# Tuning a nanobody against a Dickeya DUF3861 protein

The target is a DUF3861 family protein from Dickeya, possibly one domain of it: MPYHYRITLENLTDNRDDKPQNRSLTFDATNHDDILEIIEKVRSKGILPDSDVAAFCTGLKLFGEVMMVHRKEALFRDLIPAFRDFMLRLKRGETA

The binder starts as this 121-residue nanobody: QVQLQESGGGLVQAGGSLRLSCTYSGQTSSIYSLGWFRQAPGKERETVATIDWLGVSTQYADAVKGRFTISRDNAKDTVYLEMNSLKPEDTAVYYCASLDVSRDYNYRLNWGQGTQVTVSS

Predicted complex (target, then binder):
Amino acid sequence: MPYHYRITLENLTDNRDDKPQNRSLTFDATNHDDILEIIEKVRSKGILPDSDVAAFCTGLKLFGEVMMVHRKEALFRDLIPAFRDFMLRLKRGETA
Amino acid sequence: QVQLQESGGGLVQAGGSLRLSCTYSGQTSSIYSLGWFRQAPGKERETVATIDWLGVSTQYADAVKGRFTISRDNAKDTVYLEMNSLKPEDTAVYYCASLDVSRDYNYRLNWGQGTQVTVSS
């Protein structure tokens, strides 16, 4: 059962009040995983600094979903073996 | 668009073992995940086990953890359910299923015909 997310990327760089507003992008994304649950699981295991966990998990899951949908395209197809090996190692590190 | 065919069901005594097989064909590059589901008479269909498109992530129902193992063989386009320490409450029709995703992120569930597993006490 897929999960539906609304993601907002807001640029927090104080790069000048002479700009009308901070730039932000909001988009919807579908993912097969409960990303929020994954973040908490990875945080509780302590394998990354707490400040890296949300970004790592969110990036990993969003990228993975796009790669899966486009897996026949050469750009993504050629990466899949390495990505599978990475995911295996990550899973083993979590359980080891 | 994905076709699924189960085999390996039958009658087995409690404590016994059985391996189910499911061969998938058609537009298999759209498969996001594969799974085994079961439905006992008068009950709703329930998830037994799933495996993702990479063969890395698996999930199991609590009732079968430690007893059942899902696996896949990419060379044979086949997913398996190894069932050990079978109990009478495992009696059900077992269905193979695929969850497919299109390029525009439409998800579709495809079902096999089902195979009967009967566990006698």

Numbering is sequential along each chain, with no antibody scheme. Every structure and binding outcome here comes from computation, not measurement.

The site is largely helical. Binder CDR1 lies by target His32, Met68, Arg71 and Lys72. CDR2 covers a mostly hydrophobic patch that includes target Met67, Ile80, Phe83, Met87 and Leu88. CDR3 reaches from target Val69 to Glu65, Thr30 and Pro2. Each step makes substitutions in the running best binder and is compared with it.

## Step 1: Ser29Tyr/Ser30Tyr/Tyr32Trp

Ser29 packs against target Lys72 and makes a backbone hydrogen bond with Arg71, which Ser30 grazes. Tyr32 rests on target His32 and Met68. Are these substitutions good or bad for binding?

Prediction: Bad. Tyr30 gains packing on target Val69, Arg71 and Lys72, and Trp32 keeps its partners. But Tyr29 loses steady contact and binder Ile31 loses its backbone bond to target Arg71, suggesting that the bulk displaces CDR1.

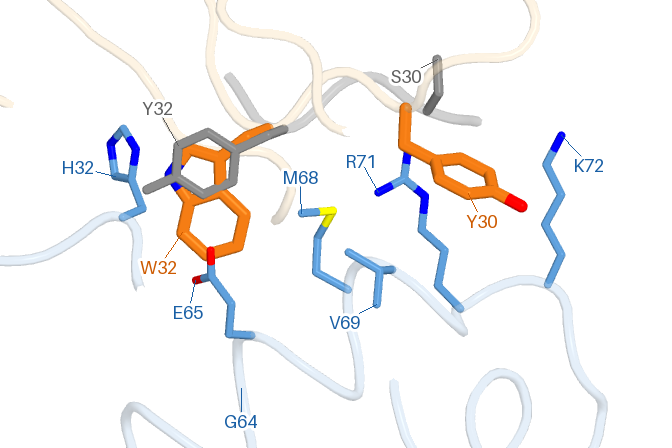
Tyr32Trp and Ser30Tyr near target His32, Met68 and Arg71, with old side chains gray, new ones orange and target residues blue. Each close-up shows one of several predicted models, with close polar atoms joined by dashes; the text follows the consensus of the predictions, so the two can differ.

## Step 2: Ser29His/Leu99Arg/Arg103Thr

Ser29 holds target Arg71 and Lys72, and Leu99 has no steady partner. Arg103 packs on target Val69 and forms a salt bridge with Glu73. Does this variant enhance binding?

Prediction: Yes, it enhances binding, and becomes the running best. His29 keeps serine's contacts, Arg99 brushes target Met1, and Thr103 packs on target Val69 and His70. Binder Leu54 gains target Met87, while binder Val101 loses target Met68. The salt bridge appears dispensable, though no substitution can be credited alone.

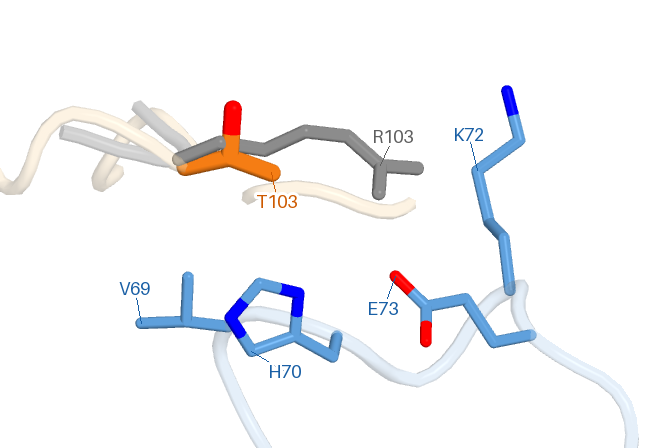
Arg103Thr beside target Val69, His70 and Glu73.

## Step 3: Ile31Glu/Gln59Glu/Tyr107Leu

Ile31 has a backbone bond to target Arg71, and Gln59 is free. Tyr107 packs on target Pro2 and Thr30 and hydrogen-bonds to Glu65. Would this be a gain or a loss?

Prediction: A large loss. The pose shifts, and although Glu31 forms a salt bridge with target Arg71, binder His29 and Val101 lose their contacts. Leu107 packs on target Met1 and Pro2 but cannot bond to Glu65, which may remove an anchor.

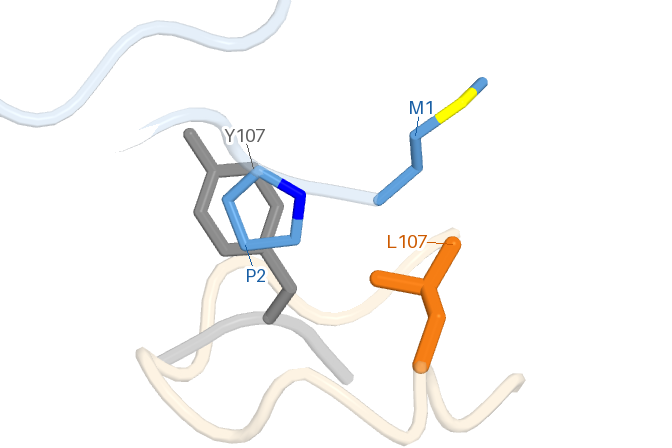
Tyr107Leu by target Met1 and Pro2, with the old binder laid onto the new pose.

## Step 4: Gly55Tyr/Thr58Ser/Tyr107Gln

Gly55 has no steady contact, Thr58 grazes target Lys91, and Tyr107 bonds to target Glu65. Good or bad for binding?

Prediction: Very bad. No reliable pose emerges. Glutamine can hydrogen-bond but lacks tyrosine's ring and reach, and the CDR2 turn may need glycine's flexibility.

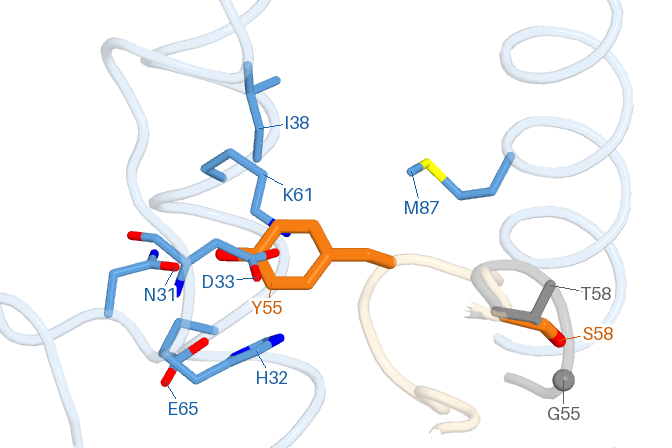
Gly55Tyr and Thr58Ser laid onto the earlier pose, with target His32, Lys61 and Met87.

## Step 5: Asp100Leu/Thr103Arg/Tyr107Phe

Asp100 is unengaged, Thr103 packs on target Val69 and His70, and Tyr107 links target Pro2, Thr30 and Glu65. Does this variant enhance binding?

Prediction: No, it reduces binding sharply. Leu100 grazes target His32, Arg103 keeps Val69, and Phe107 packs only on Met1. Despite gains elsewhere, binder Val101 and Tyr105 leave target Val69. The missing tyrosine hydroxyl may have held CDR3 in place.

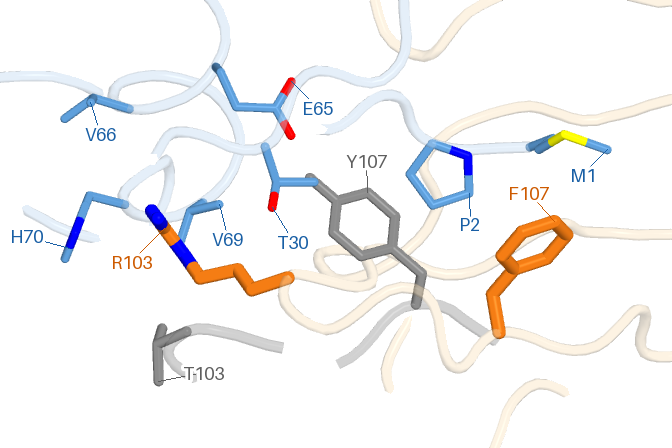
Tyr107Phe and Thr103Arg near target Met1, Glu65 and Val69.

## Step 6: Ile31Pro/Tyr32Ala/Thr58Tyr

Ile31 bonds to target Arg71, Tyr32 covers target His32 and Met68, and Thr58 brushes target Lys91. A gain or a loss?

Prediction: A loss. Pro31 gives up the backbone bond, though binder Ser30 makes one instead, and Tyr58 still only brushes target Lys91. Ala32 keeps target Met68 but not His32, probably because it is too short.

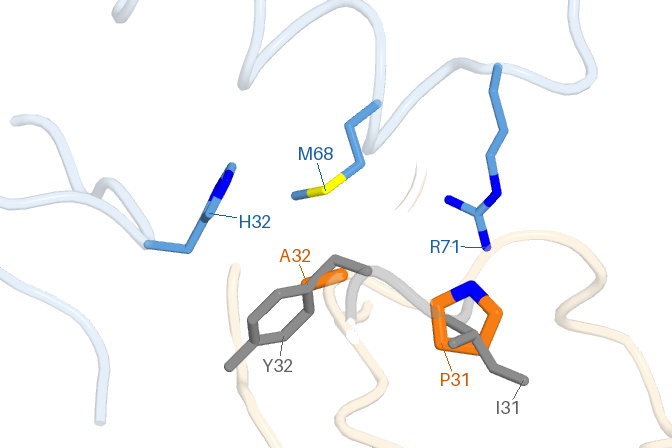
Tyr32Ala and Ile31Pro beside target His32, Met68 and Arg71.

## Step 7: Gly55Glu/Val101Ile/Ser102Met

Gly55 lacks a steady partner. Val101 packs on target Val69, which Ser102 grazes. Good or bad for binding?

Prediction: Very bad. The binder has no dependable placement. All three side chains grow, so crowding is plausible, but no contacts are available to confirm it.

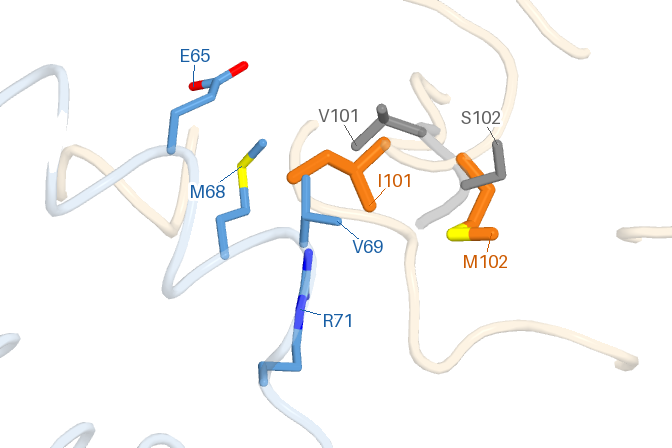
Ser102Met and Val101Ile laid onto the earlier pose, near target Glu65, Met68 and Val69.

## Step 8: Ile31Leu/Leu54Asn/Gly55Ser

Ile31 bonds to target Arg71. Leu54, next to the uncontacted Gly55, packs on target Phe83, Arg84 and Met87, with a backbone bond to Arg84. Does this variant enhance binding?

Prediction: No, binding falls steeply, and the pose is uncertain. Polar asparagine is probably a poor match for the greasy patch that leucine covers.

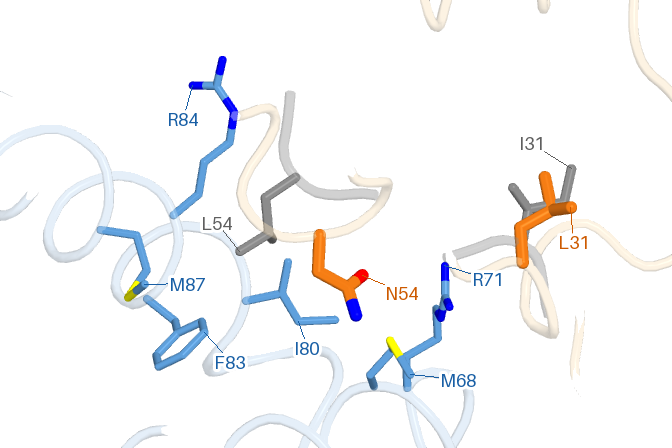
Leu54Asn and Ile31Leu laid onto the earlier pose, by target Arg71, Phe83, Arg84 and Met87.

## Step 9: His29Gln/Trp53Met/Val101Phe

His29 holds target Arg71 and Lys72, Trp53 spans target Met67, Met68, Arg71 and Ile80, and Val101 meets target Val69. A gain or a loss?

Prediction: A large loss. In a shifted pose, Gln29 makes only glancing contacts, Met53 keeps just target Arg71, and Phe101 lands on target Pro2, Thr30, Asn31 and Glu65. Binder Asp77 pairs with target Lys72, but binder Arg72 approaches the like-charged target Arg71. Methionine likely cannot replace tryptophan's broad face.

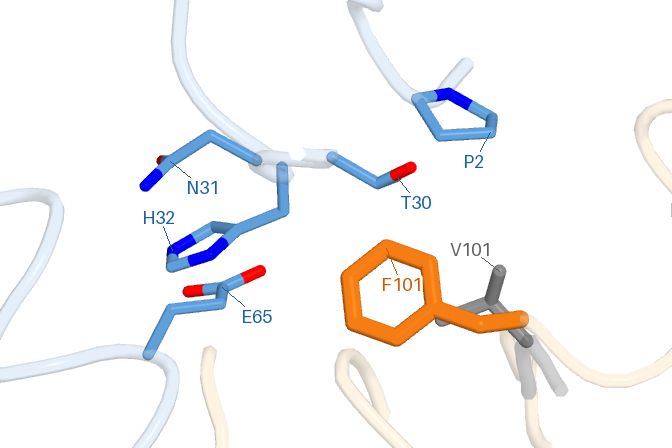
Val101Phe near target Pro2, Thr30 and Glu65, with the old binder laid onto the new pose.

## Step 10: Ser102Asp/Tyr107Phe/Leu109Tyr

Ser102 grazes target Val69, Tyr107 bonds to target Glu65, and Leu109 is free. Good or bad for binding?

Prediction: Very bad, with no trustworthy pose. The hydroxyl at 107 is again missing, and Asp102 may add repulsion from target Glu65.

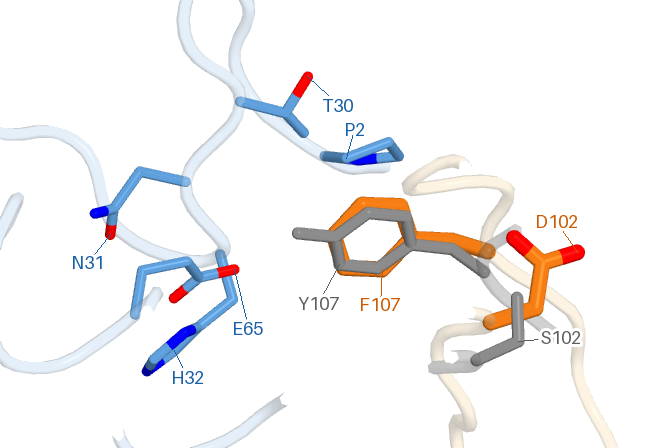
Tyr107Phe and Ser102Asp with target Pro2, Thr30 and Glu65.

## Step 11: Thr28Ser/Tyr32Phe/Tyr105Asn

Thr28 brushes target Arg71, Tyr32 packs on target His32 and Met68, and Tyr105 on target Val69. Does this variant enhance binding?

Prediction: No, it reduces binding. Ser28 adds a backbone bond to target Arg71 and Phe32 keeps both partners. Asn105 loses steady contact, so reduced cover of target Val69 is the likeliest cost.

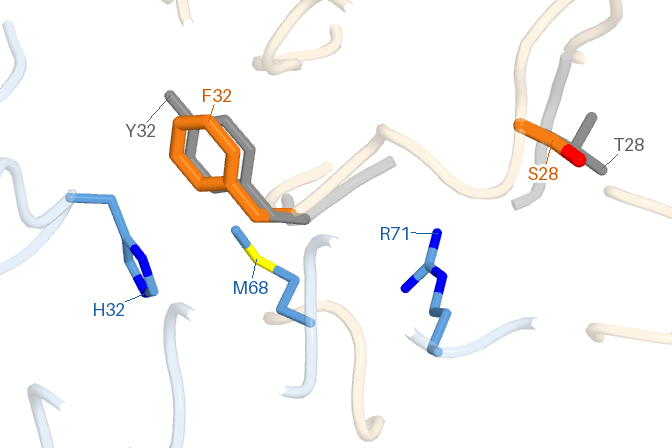
Tyr32Phe and Thr28Ser near target His32, Met68 and Arg71.

## Step 12: Ser30Thr/Ile31Leu/Tyr107Ser

Ser30 grazes target Arg71, Ile31 bonds to it, and Tyr107 reaches target Pro2, Thr30 and Glu65. A gain or a loss?

Prediction: A large loss, and the pose is unresolved. Ser107 has a hydroxyl, but presumably cannot carry it as far as target Glu65 or replace the ring's packing.

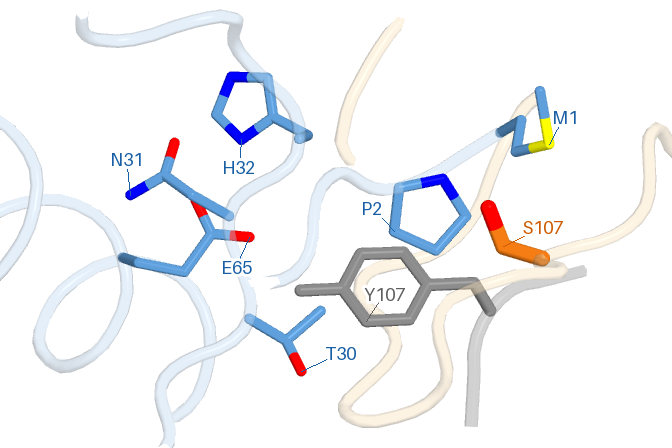
Tyr107Ser laid onto the earlier pose, by target Pro2, Thr30 and Glu65.

## Step 13: Arg99Ile/Val101Lys/Thr103Gly

Arg99 brushes target Met1, while Val101 and Thr103 both pack on target Val69, Thr103 also on His70. Good or bad for binding?

Prediction: Very bad. Ile99 still brushes target Met1, but Lys101 and Gly103 make no steady contact, and binder Tyr105 leaves target Val69. A charged chain and a bare backbone seem poor partners for that hydrophobic residue.

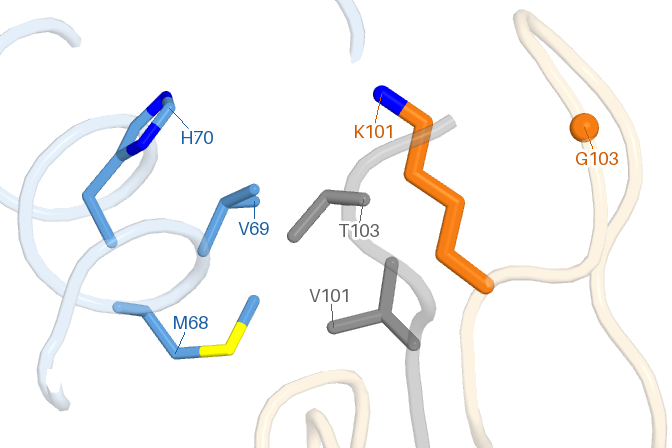
Val101Lys and Thr103Gly by target Met68, Val69 and His70.

## Step 14: Tyr32Ser/Leu54Arg/Val56Thr

Tyr32 covers target His32 and Met68, and Leu54 target Phe83, Arg84 and Met87. Val56 packs on target Met87, Leu88 and Lys91, with a backbone bond to Lys91. Does this variant enhance binding?

Prediction: No, it greatly reduces binding, leaving no credible pose. Polar groups replace hydrophobic packing, and target Arg84 may repel Arg54.

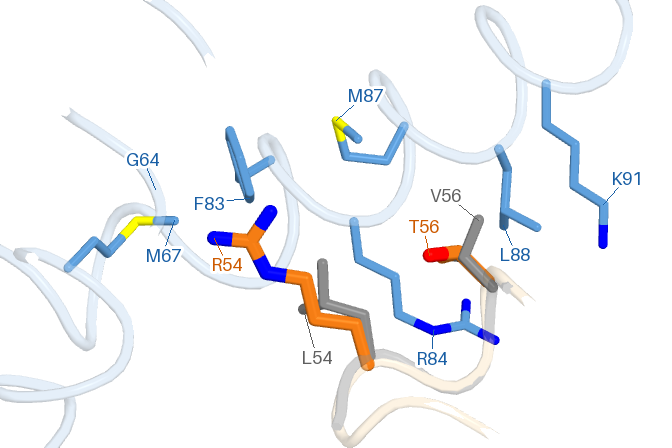
Val56Thr and Leu54Arg laid onto the earlier pose, near target Phe83, Arg84, Leu88 and Lys91.

## Step 15: Gly55Ala/Val56Thr/Val101Ile

Gly55 has no steady contact, Val56 holds target Met87, Leu88 and Lys91, and Val101 meets target Val69. A gain or a loss?

Prediction: A large loss. Ile101 keeps target Val69 and Ala55 grazes Arg84. Thr56 retains target Met87 and Leu88 but loses Lys91, and binder Leu54 slips off target Met87. Even small changes may unsettle the CDR2 turn.

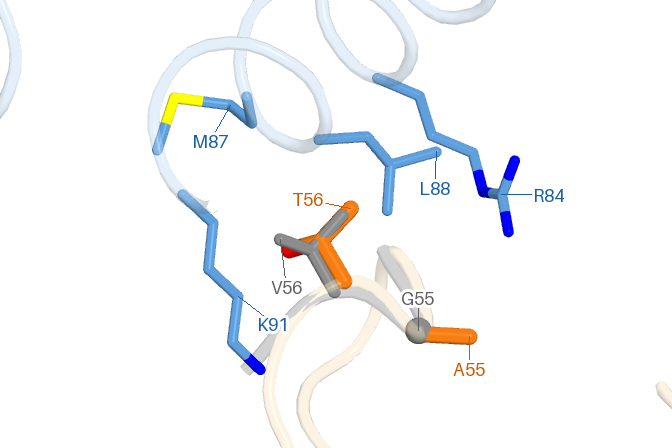
Val56Thr and Gly55Ala beside target Arg84, Met87, Leu88 and Lys91.

## Step 16: Thr28Ile/Asp104Asn/Arg108Ser

Thr28 grazes target Arg71, while Asp104 and Arg108 have no steady partners. Good or bad for binding?

Prediction: Good, and this becomes the running best. Ile28 still only grazes target Arg71, and Asn104 and Ser108 stay free. The contacts do not explain the gain.

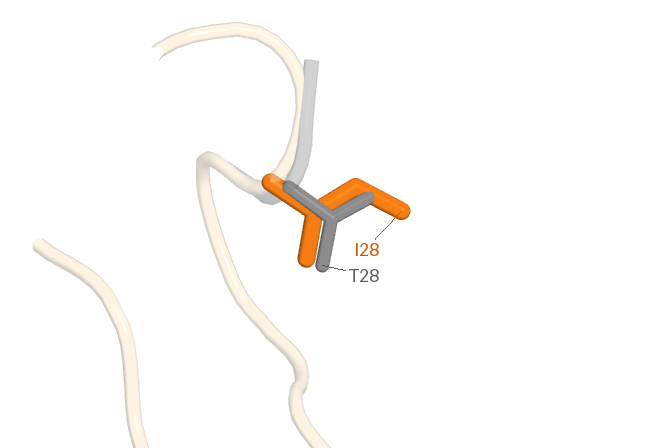
Thr28Ile, with no target residue close enough to draw.

## Step 17: Ile28Pro/Thr103Val/Tyr105Ile

Ile28 brushes target Arg71, and Thr103 and Tyr105 pack on target Val69. Does this variant enhance binding?

Prediction: No, binding drops sharply, and no pose is convincing. Hydrophobicity alone seems insufficient around target Val69, though proline could also distort CDR1.

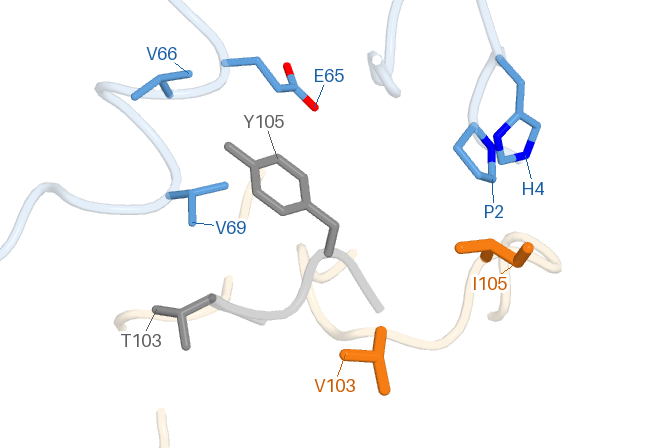
Tyr105Ile and Thr103Val laid onto the earlier pose, near target Glu65, Val66 and Val69.

## Step 18: His29Ser/Arg99Leu/Tyr107Phe

His29 holds target Arg71 and Lys72, and Arg99 grazes target Met1. Tyr107 packs on target Pro2, Thr30 and His32 and bonds to Glu65. A gain or a loss?

Prediction: A large loss, without a reliable pose. Two substitutions restore starting residues, which may contribute, but every variant lacking Tyr107 fares much worse, pointing again to its bond with target Glu65.

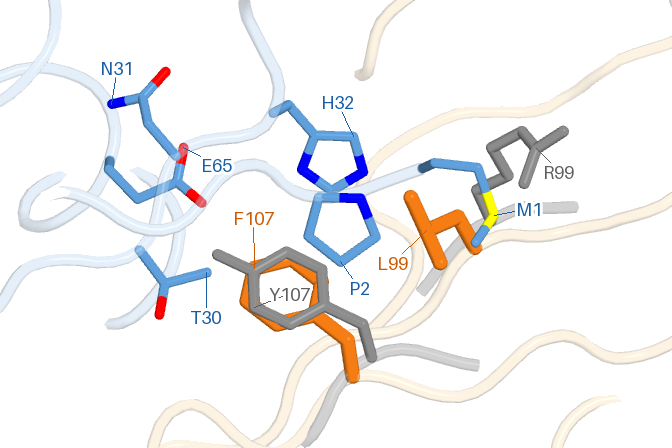
Tyr107Phe and Arg99Leu by target Met1, Pro2, His32 and Glu65.

## What this target wants

The overall best comes from step 16 and carries Thr28Ile/Ser29His/Leu99Arg/Arg103Thr/Asp104Asn/Arg108Ser: QVQLQESGGGLVQAGGSLRLSCTYSGQIHSIYSLGWFRQAPGKERETVATIDWLGVSTQYADAVKGRFTISRDNAKDTVYLEMNSLKPEDTAVYYCASRDVSTNYNYSLNWGQGTQVTVSS

It is predicted to bind far better than the start, with moderate confidence in the interface.

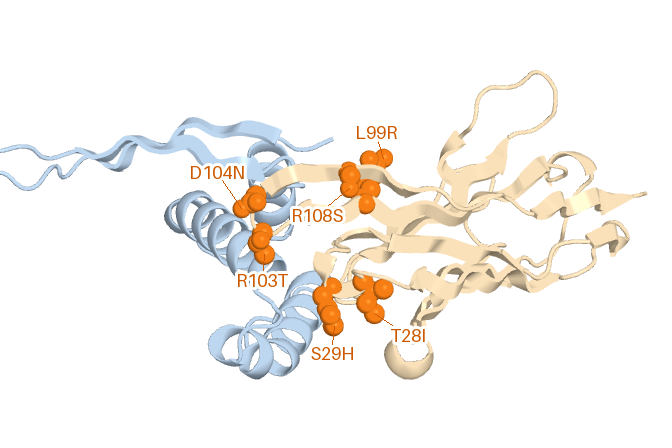
The final complex, target pale blue and binder pale orange, with side chains that differ from the start as orange spheres.

Substitutions always come in threes, so each preference is an inference. In CDR1, the predictions favor keeping the backbone bonds from His29 and Ile31 to target Arg71, and Tyr32's ring against target His32 and Met68. In CDR2, they favor broad Trp53 over target Met67, Met68 and Ile80, hydrophobic Leu54 and Val56 on target Phe83, Met87 and Leu88, and glycine between them.

In CDR3, they favor compact Val101 and Thr103 with aromatic Tyr105 around target Val69, and tyrosine at 107, whose ring packs on target Pro2 and Thr30 while its hydroxyl reaches Glu65. They disfavor piling bulk into CDR1, placing polar or charged groups on the hydrophobic patches, and replacing Gly55, Val101 or Tyr107.